A lone tryptophan lay among tyrosines and acidic side chains on a surface built mostly of strands. This was the site on the target, a cyclophilin-like domain-containing protein, against which a nanobody was varied. Every structure and every change in binding was computed, and none was measured.

Target sequence: MSLALIINGTTLHVTLANNSSAEELKKKLSSGNVTINMKDYSNFEKVGDLGFSLPTNDEDIHTDFGDLILYEGHYFVIYYDKNHWNFTKIGKIQNISQNELKKLLGSGNVTVTLKLGSN

Starting nanobody: QVQLQESGGGLVQAGGSLRLSCTTSGFDIEEYSISWFRQAPGEEREFVGRILTGFDDTRYADSVKGRFTISRDNAKNTFYLQMNSLKTEDTAVYYCAASPTLPNVGYWGQGTQVTVSS

A model of the two together, with the target as the first chain:
């Protein structure tokens, strides 16, 4: 079960979490790609508004680089460092190092696209 | 160095209004969330409200919703807590705080006293 995350023309593969939040996101993407304008928080995480709400499945989670998180039902978060809170996990970016992910996301704002993966 | 300094506290009669300021330095305010907390003597710190600065998205505790409003002035690196319809139970030391990672609070101001008389 996978998605593709496109950043600056680079396609990253995402392994989805097994929960209703991830399943509903997959359904939304069946109707078209989602483009998200994301803001940087403290060189730690990128946060963007999905433009729609998903069901939440908040749990006590220790995040690391590549983790994709749903915050407050409609914020999409890409972690590129460690955090710990009551979050909903959507998935994890595969086959990328922390330094590669930081470089790809860049400093400041970034626009990303979510689409269904072919796996 | 991340620094936060509250000001604008004082004595005010019940039903009155007061505006607190939180002046920030040492960080880019667009990369942090700013929160207000308060603490009455002998009590734990209580969440009042927060602004997710990049989105101008505010959230308030139920006890202050409709009476308190968070705003900001980017040119002055300052956040405001506008407090209207004040009650004696709003008496507390008010703190602003900065959250470098959502939603964790990392840095606190020194606090400013608000006293609401009946």
């Amino acid at each position: 079960m996978s998605l593709a995350l496109i950043i600056n023309g680079t396609t990253l593969h995402v392994t989805l979490a097994n929960n209703s939040s991830a399943e509903e996101l997959k359904k939304k993407l069946s109707s078209g790609n989602v483009t998200i304008n994301m803001k940087d928080y403290s060189n730690f995480e990128k946060v963007g508004d999905l433009g729609f709400s998903l069901p939440t499945n908040d749990e006590d989670i220790h995040t690391d680089f590549g983790d994709l998180i749903l915050y407050e039902g409609h914020y999409f978060v890409i972690y590129y460092d460690k955090n710990h809170w009551n979050f909903t996990k959507i998935g994890k970016i595969q086959n990328i190092s922390q330094n590669e992910l930081k470089k790809l996301l860049g400093s400041g704002n970034v626009t990303v696209t979510l689409k269904l993966g072919s796996n | 160095q991340v620094q936060l300094q509250e000001s604008g506290g004082g004595l005010v009669q019940a039903g009155g209004s007061l505006r607190l300021s939180c002046t920030t330095s040492g960080f880019d305010i667009e990369e942090y969330s700013i929160s207000w907390f308060r603490q009455a003597p002998g009590e734990e710190r209580e969440f009042v409200g927060r602004i997710l600065t990049g989105f101008d998205d505010t959230r308030y505790a139920d006890s202050v919703k409709g009476r308190f409003t968070i705003s900001r002035d980017n040119a002055k690196n300052t956040f405001y807590l506008q407090m209207n319809s004040l009650k004696t139970e709003d008496t507390a030391v008010y703190y602003c705080a900065a959250s470098p990672t959502l939603p964790n609070v990392g840095y606190w101001g020194q606090g400013t006293q608000v006293t609401v008389s009946s």

Numbering ran sequentially along each chain, without an antibody scheme, and residues belong to the binder unless marked as the target's. Each mutant was built on and compared with the reference, the best design up to that point.

Once glutamate 31 to proline, glycine 54 to histidine, phenylalanine 55 to leucine and proline 103 to arginine were combined, the predicted interaction was undermined. Phe55 had rested against target Val47 and Tyr75, and Pro103 against target Trp85 and Phe87. The mutant could not be placed reliably, leaving the cause unresolved.

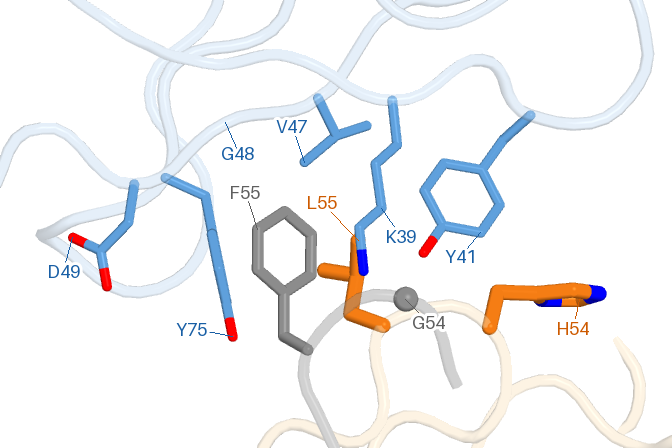
Phenylalanine 55 to leucine and glycine 54 to histidine near target Tyr41, Val47 and Tyr75, with old side chains gray, new ones orange and target residues blue. Dashes in these pictures mark polar contacts in a single prediction; the text follows the consensus of the predictions, so the two can differ.

With glutamate 31 to asparagine, glycine 54 to aspartate, proline 100 to phenylalanine and leucine 102 to isoleucine, binding was expected to decrease. Gly54 had hydrogen-bonded through its backbone to target Tyr41, while Leu102 had contacted target Val47 and Tyr71. No dependable model showed what replaced these contacts.

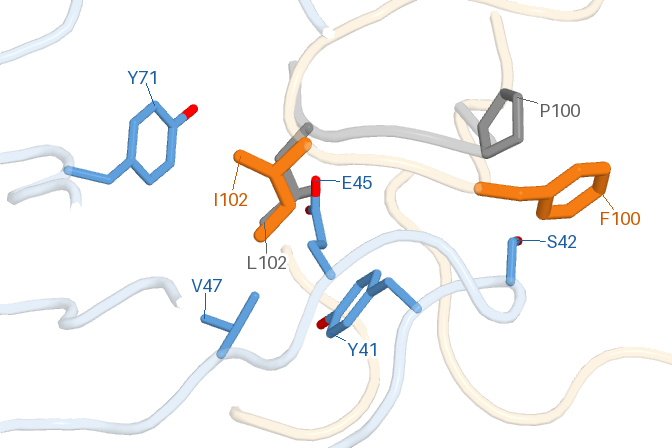
Leucine 102 to isoleucine and proline 100 to phenylalanine near target Tyr41, Val47 and Tyr71.

The predicted outcome for serine 33 to tyrosine with asparagine 104 to leucine was a loss. Tyrosine may have crowded target Tyr41, and leucine lacked the amide that had hydrogen-bonded to target Asn83, but the new geometry was uncertain.

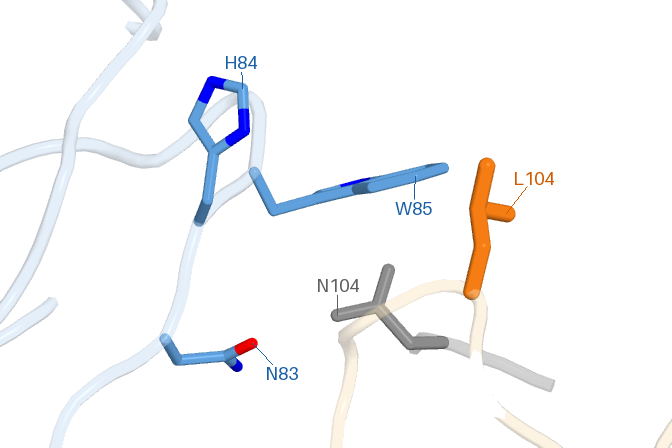
Asparagine 104 to leucine, overlaid on the earlier pose, near target Asn83 and Trp85.

Under glutamate 30 to valine, tyrosine 32 to histidine, phenylalanine 55 to isoleucine and proline 103 to valine, computed affinity moved downward. Tyr32 had leaned on target Ser42, and Phe55 and Pro103 had supplied nonpolar packing. Without a trustworthy complex, the loss could not be traced further.

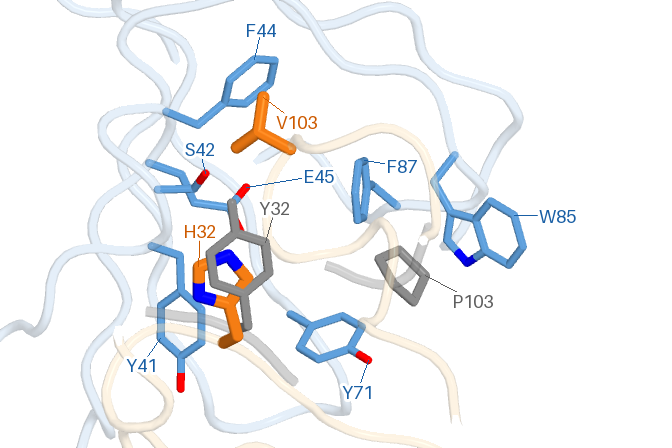
Proline 103 to valine and tyrosine 32 to histidine, overlaid on the earlier pose, near target Ser42 and Trp85.

Glutamate 31 to proline with threonine 101 to glycine strengthened the modelled interaction. Glu31 had sat near the like charge of target Asp40, whereas Pro31 lay against target Tyr41. Gly101 gave up packing with target Phe44, while Leu102 gained packing with target Glu45. This mutant became the reference.

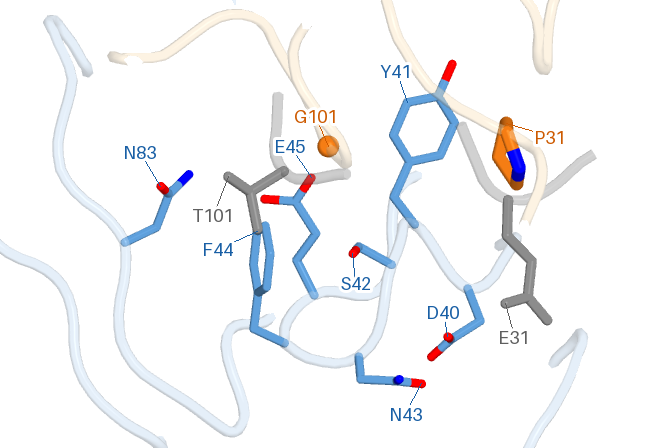
Threonine 101 to glycine and glutamate 31 to proline near target Asp40, Tyr41 and Phe44.

When asparagine 104 to proline was introduced, predicted binding was weakened. Proline kept contact with target Trp85 but lost the hydrogen bond to target Asn83. In this version of the CDR3 loop, that loss apparently outweighed a new backbone hydrogen bond between Pro100 and target Ser42.

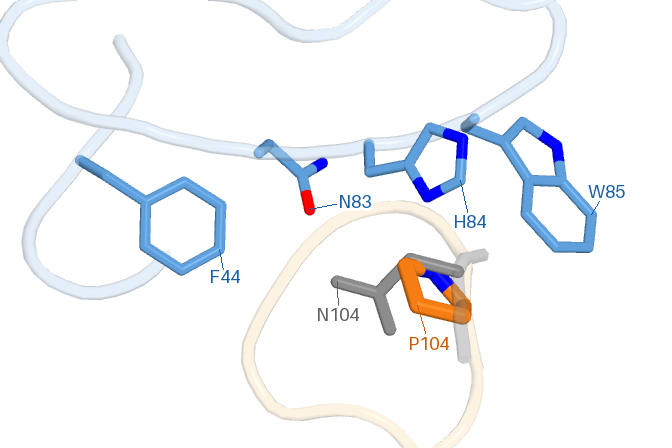
Asparagine 104 to proline near target Asn83 and Trp85.

Once proline 31 to glutamate was made, the computed interaction was strengthened. The restored glutamate traded packing against target Tyr41 for contact with target Ser42, including a hydrogen bond to its backbone. This new reference differed from the start only by Gly101, isolating that mutation as beneficial, perhaps because it let CDR3 settle more closely.

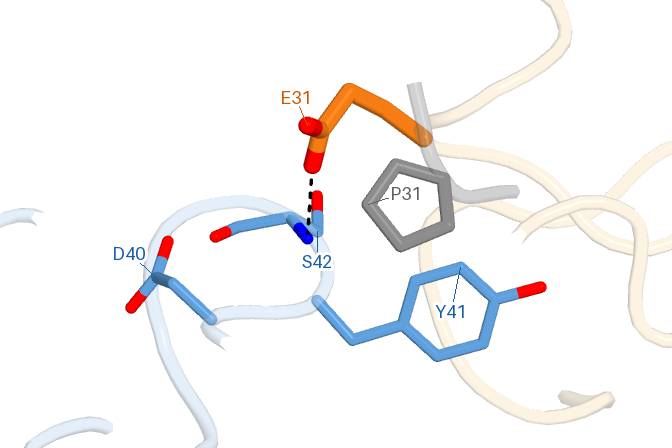
Proline 31 to glutamate near target Tyr41 and Ser42.

With serine 33 to glycine and aspartate 57 to proline, binding was expected to decrease sharply. Ser33 had grazed target Tyr41, and Asp57 had hydrogen-bonded to target Tyr75. Neither replacement held a lasting contact, and the nanobody sat differently on the target.

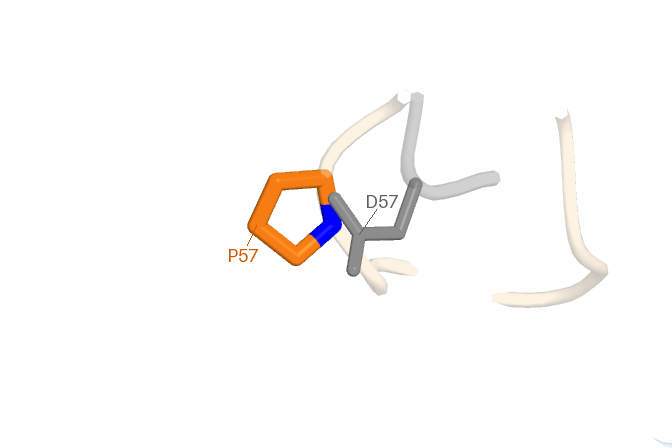
Aspartate 57 to proline, with the old binder overlaid on the new pose and no target residue close enough to draw.

The predicted outcome for glutamate 31 to histidine, proline 103 to glycine, asparagine 104 to proline and glycine 106 to aspartate was a gain. His31 hydrogen-bonded to the backbone of target Asp40 and Tyr41 instead of Ser42. Gly103 surrendered packing against target Tyr71 and Trp85, Pro104 met target His84 and Trp85, and Asp106 made no persistent contact. Pro104, unfavorable alone, may have fitted better beside a flexible glycine, or been offset by the other mutations. All four were carried forward.

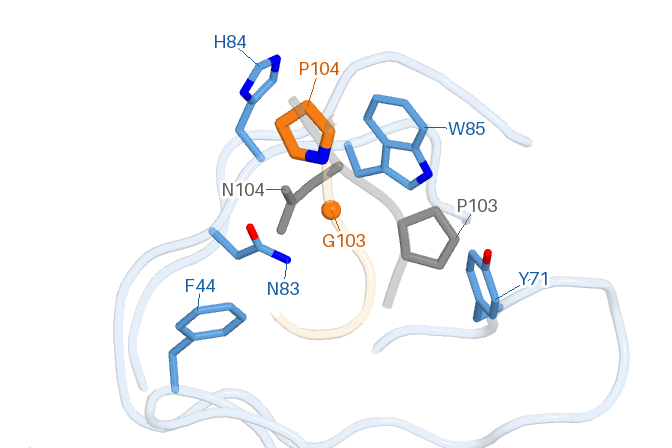
Asparagine 104 to proline and proline 103 to glycine near target His84 and Trp85.

Under serine 33 to threonine and valine 105 to proline, modelled affinity moved upward. Thr33 kept serine's hydrogen bond to target Tyr41 and added one through its backbone. Unlike valine, Pro105 lay against target Trp85, a common pairing of proline with an aromatic ring. Leu52 regained contact with target Tyr71, although His31 lost its bond to target Asp40. Both mutations entered the reference.

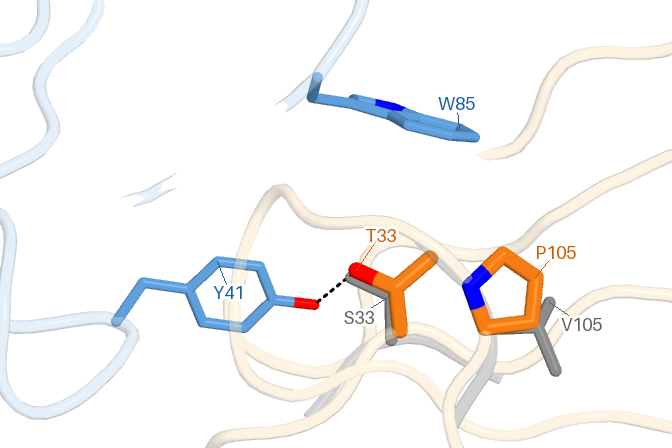
Serine 33 to threonine and valine 105 to proline near target Tyr41 and Trp85.

Arginine 59 to lysine with glycine 103 to serine left the predicted interaction about the same, and neither was kept. Ser103, like glycine, only brushed the target. Lys59 lost the salt bridge to target Glu72, suggesting that this bridge was dispensable, perhaps because Arg50 also paired with that glutamate.

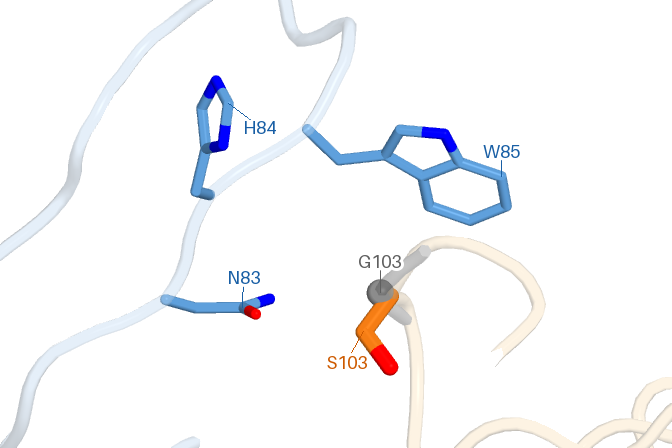
Glycine 103 to serine near target Asn83 and Trp85.

When threonine 33 to arginine, leucine 52 to tyrosine, aspartate 57 to glutamate and leucine 102 to valine were introduced, computed binding was greatly weakened. No reliable arrangement emerged. Larger side chains may have crowded target Tyr41 and Tyr75, while valine may have underfilled the space among target Val47, Tyr71, Val77 and Phe87.

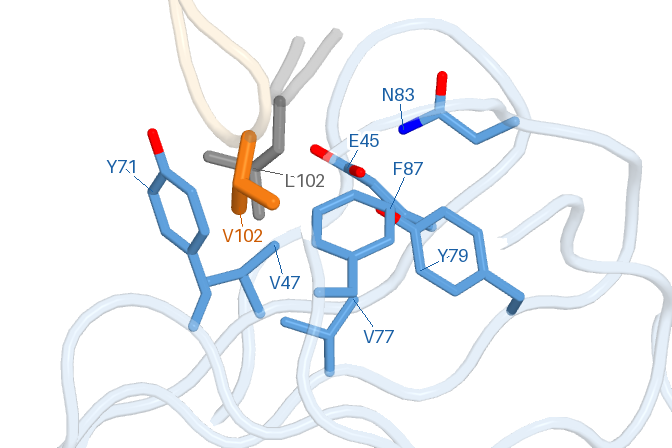
Leucine 102 to valine near target Val47, Tyr71, Val77 and Phe87.

Once proline 105 to glycine was made, the modelled interaction was severely undermined. Contact with target Trp85 vanished, as did a hydrogen bond from Thr33 to target Tyr41. This single mutation showed that Pro105 mattered, probably by supplying both a packing surface and a stiffer loop.

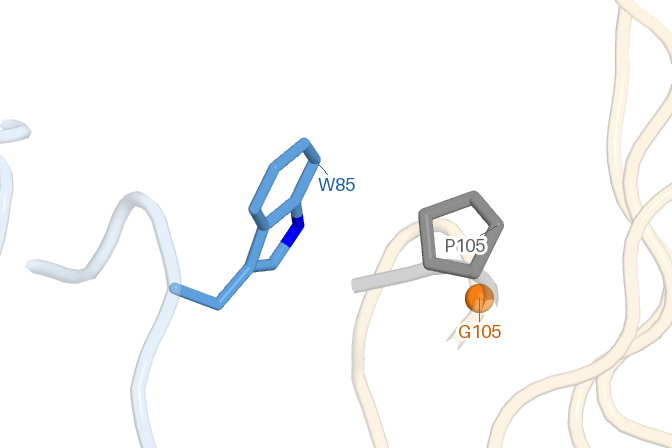
Proline 105 to glycine beside target Trp85.

With phenylalanine 55 to isoleucine and leucine 102 to isoleucine, binding was expected to decrease. Ile55 no longer reached target Lys39, and Ile102 lost target Val77 while gaining a backbone hydrogen bond to target Asn83. Pro105 also slipped off target Trp85. Since both replacements remained hydrophobic, shape seemed to matter.

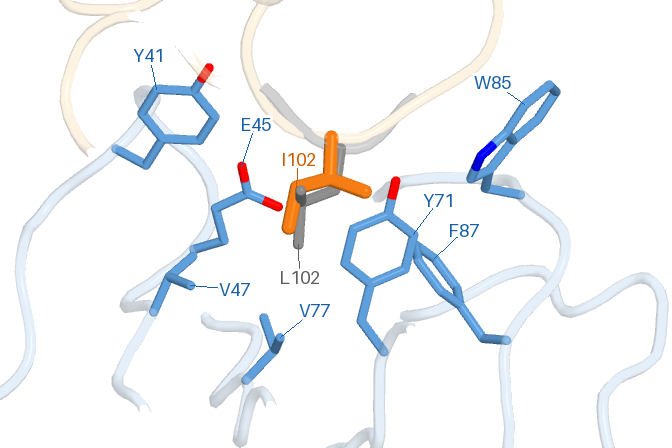
Leucine 102 to isoleucine near target Val47, Val77 and Phe87.

The predicted outcome for leucine 52 to glutamine, aspartate 57 to glycine, arginine 59 to serine and glycine 103 to isoleucine was a large loss. Leu52 had nestled among target Tyr41, Tyr71 and Tyr75, while Asp57 had hydrogen-bonded to target Tyr75 and Arg59 had paired with target Glu72. Replacing all three may have stripped CDR2 of much of its hold, but the modelled complex was too uncertain to show it.

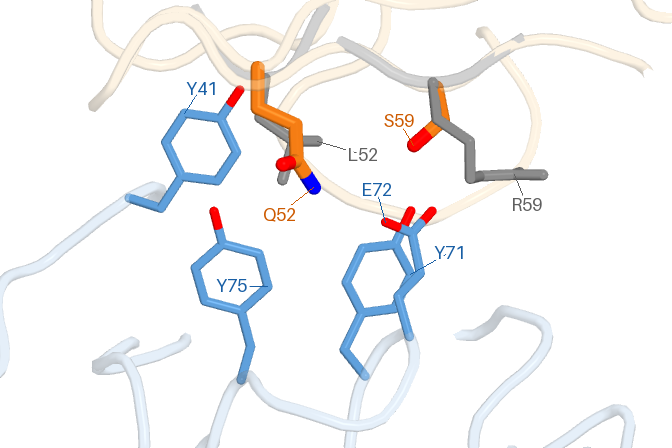
Leucine 52 to glutamine and arginine 59 to serine, overlaid on the earlier pose, near target Tyr41, Tyr71, Glu72 and Tyr75.

Under arginine 50 to lysine and proline 100 to glycine, computed affinity moved downward. Lys50 retained the salt bridge to target Glu72 and added a hydrogen bond to target Tyr71, while position 100 stayed peripheral. These contacts did not explain the result, though a looser CDR3 may have been why Pro105 left target Trp85.

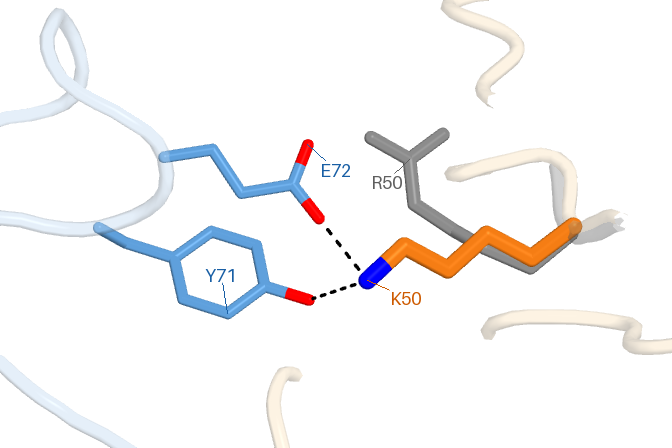
Arginine 50 to lysine near target Tyr71 and Glu72.

Isoleucine 29 to phenylalanine, histidine 31 to aspartate, threonine 33 to serine and threonine 53 to serine together greatly weakened the modelled interaction. Asp31 shifted from target Tyr41 to Ser42, and Ser33 lost both hydrogen bonds to that tyrosine, although Ser53 kept its backbone bond. Position 29 had no lasting contact before or after. Leu52 also parted from target Tyr41 and Tyr71, and Pro105 from target Trp85, suggesting that the disturbance spread across all three loops.

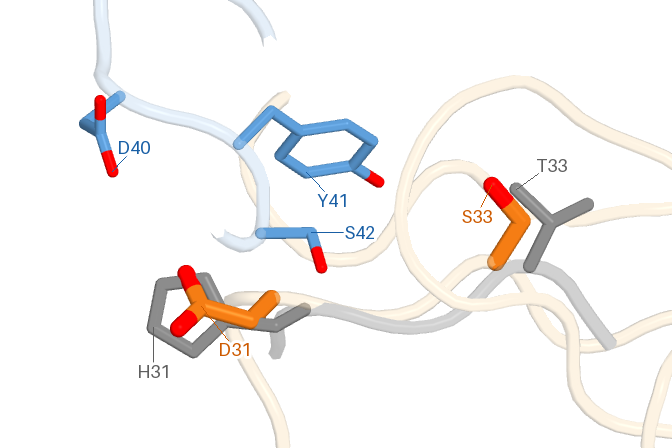
Histidine 31 to aspartate and threonine 33 to serine near target Asp40, Tyr41 and Ser42.

The best design overall was the reference formed when Thr33 and Pro105 joined His31, Gly101, Gly103, Pro104 and Asp106. It was predicted to bind far better than the start, and its interface was modelled with confidence.

Final nanobody: QVQLQESGGGLVQAGGSLRLSCTTSGFDIEHYTISWFRQAPGEEREFVGRILTGFDDTRYADSVKGRFTISRDNAKNTFYLQMNSLKTEDTAVYYCAASPGLGPPDYWGQGTQVTVSS

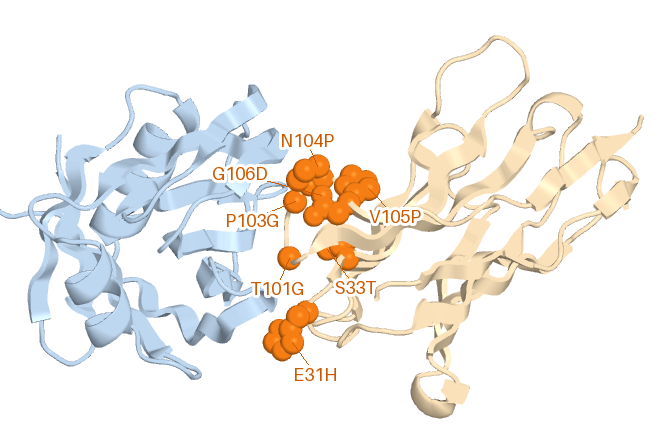
The whole final complex, with the target pale blue, the binder pale orange and the side chains that differ from the start as orange spheres.

The predictions favored a binder that surrounded target Tyr41 and covered target Trp85. Around the tyrosine, His31 and the small polar Thr33 supplied hydrogen bonds, as did the backbone of Tyr32 and Thr53. Leu52, the aromatic Phe55 and Leu102 provided the main nonpolar packing, with Leu102 reaching target Val47, Tyr71, Val77 and Phe87. Arg50 offered a positive charge to target Glu72, and Asp57 a hydrogen bond to target Tyr75. In CDR3, the preferred arrangement was glycine at 101, a small residue at 103, and prolines at 104 and 105 against the tryptophan.

The clearest things to avoid were glycine at 105 and proline at 104 without its accompanying mutations. The predictions also disfavored bulky residues at 33, polar or larger ones at 52, smaller aliphatic ones at 55, replacements of Asp57 and beta-branched residues at 102, though each of these was tested only alongside other mutations.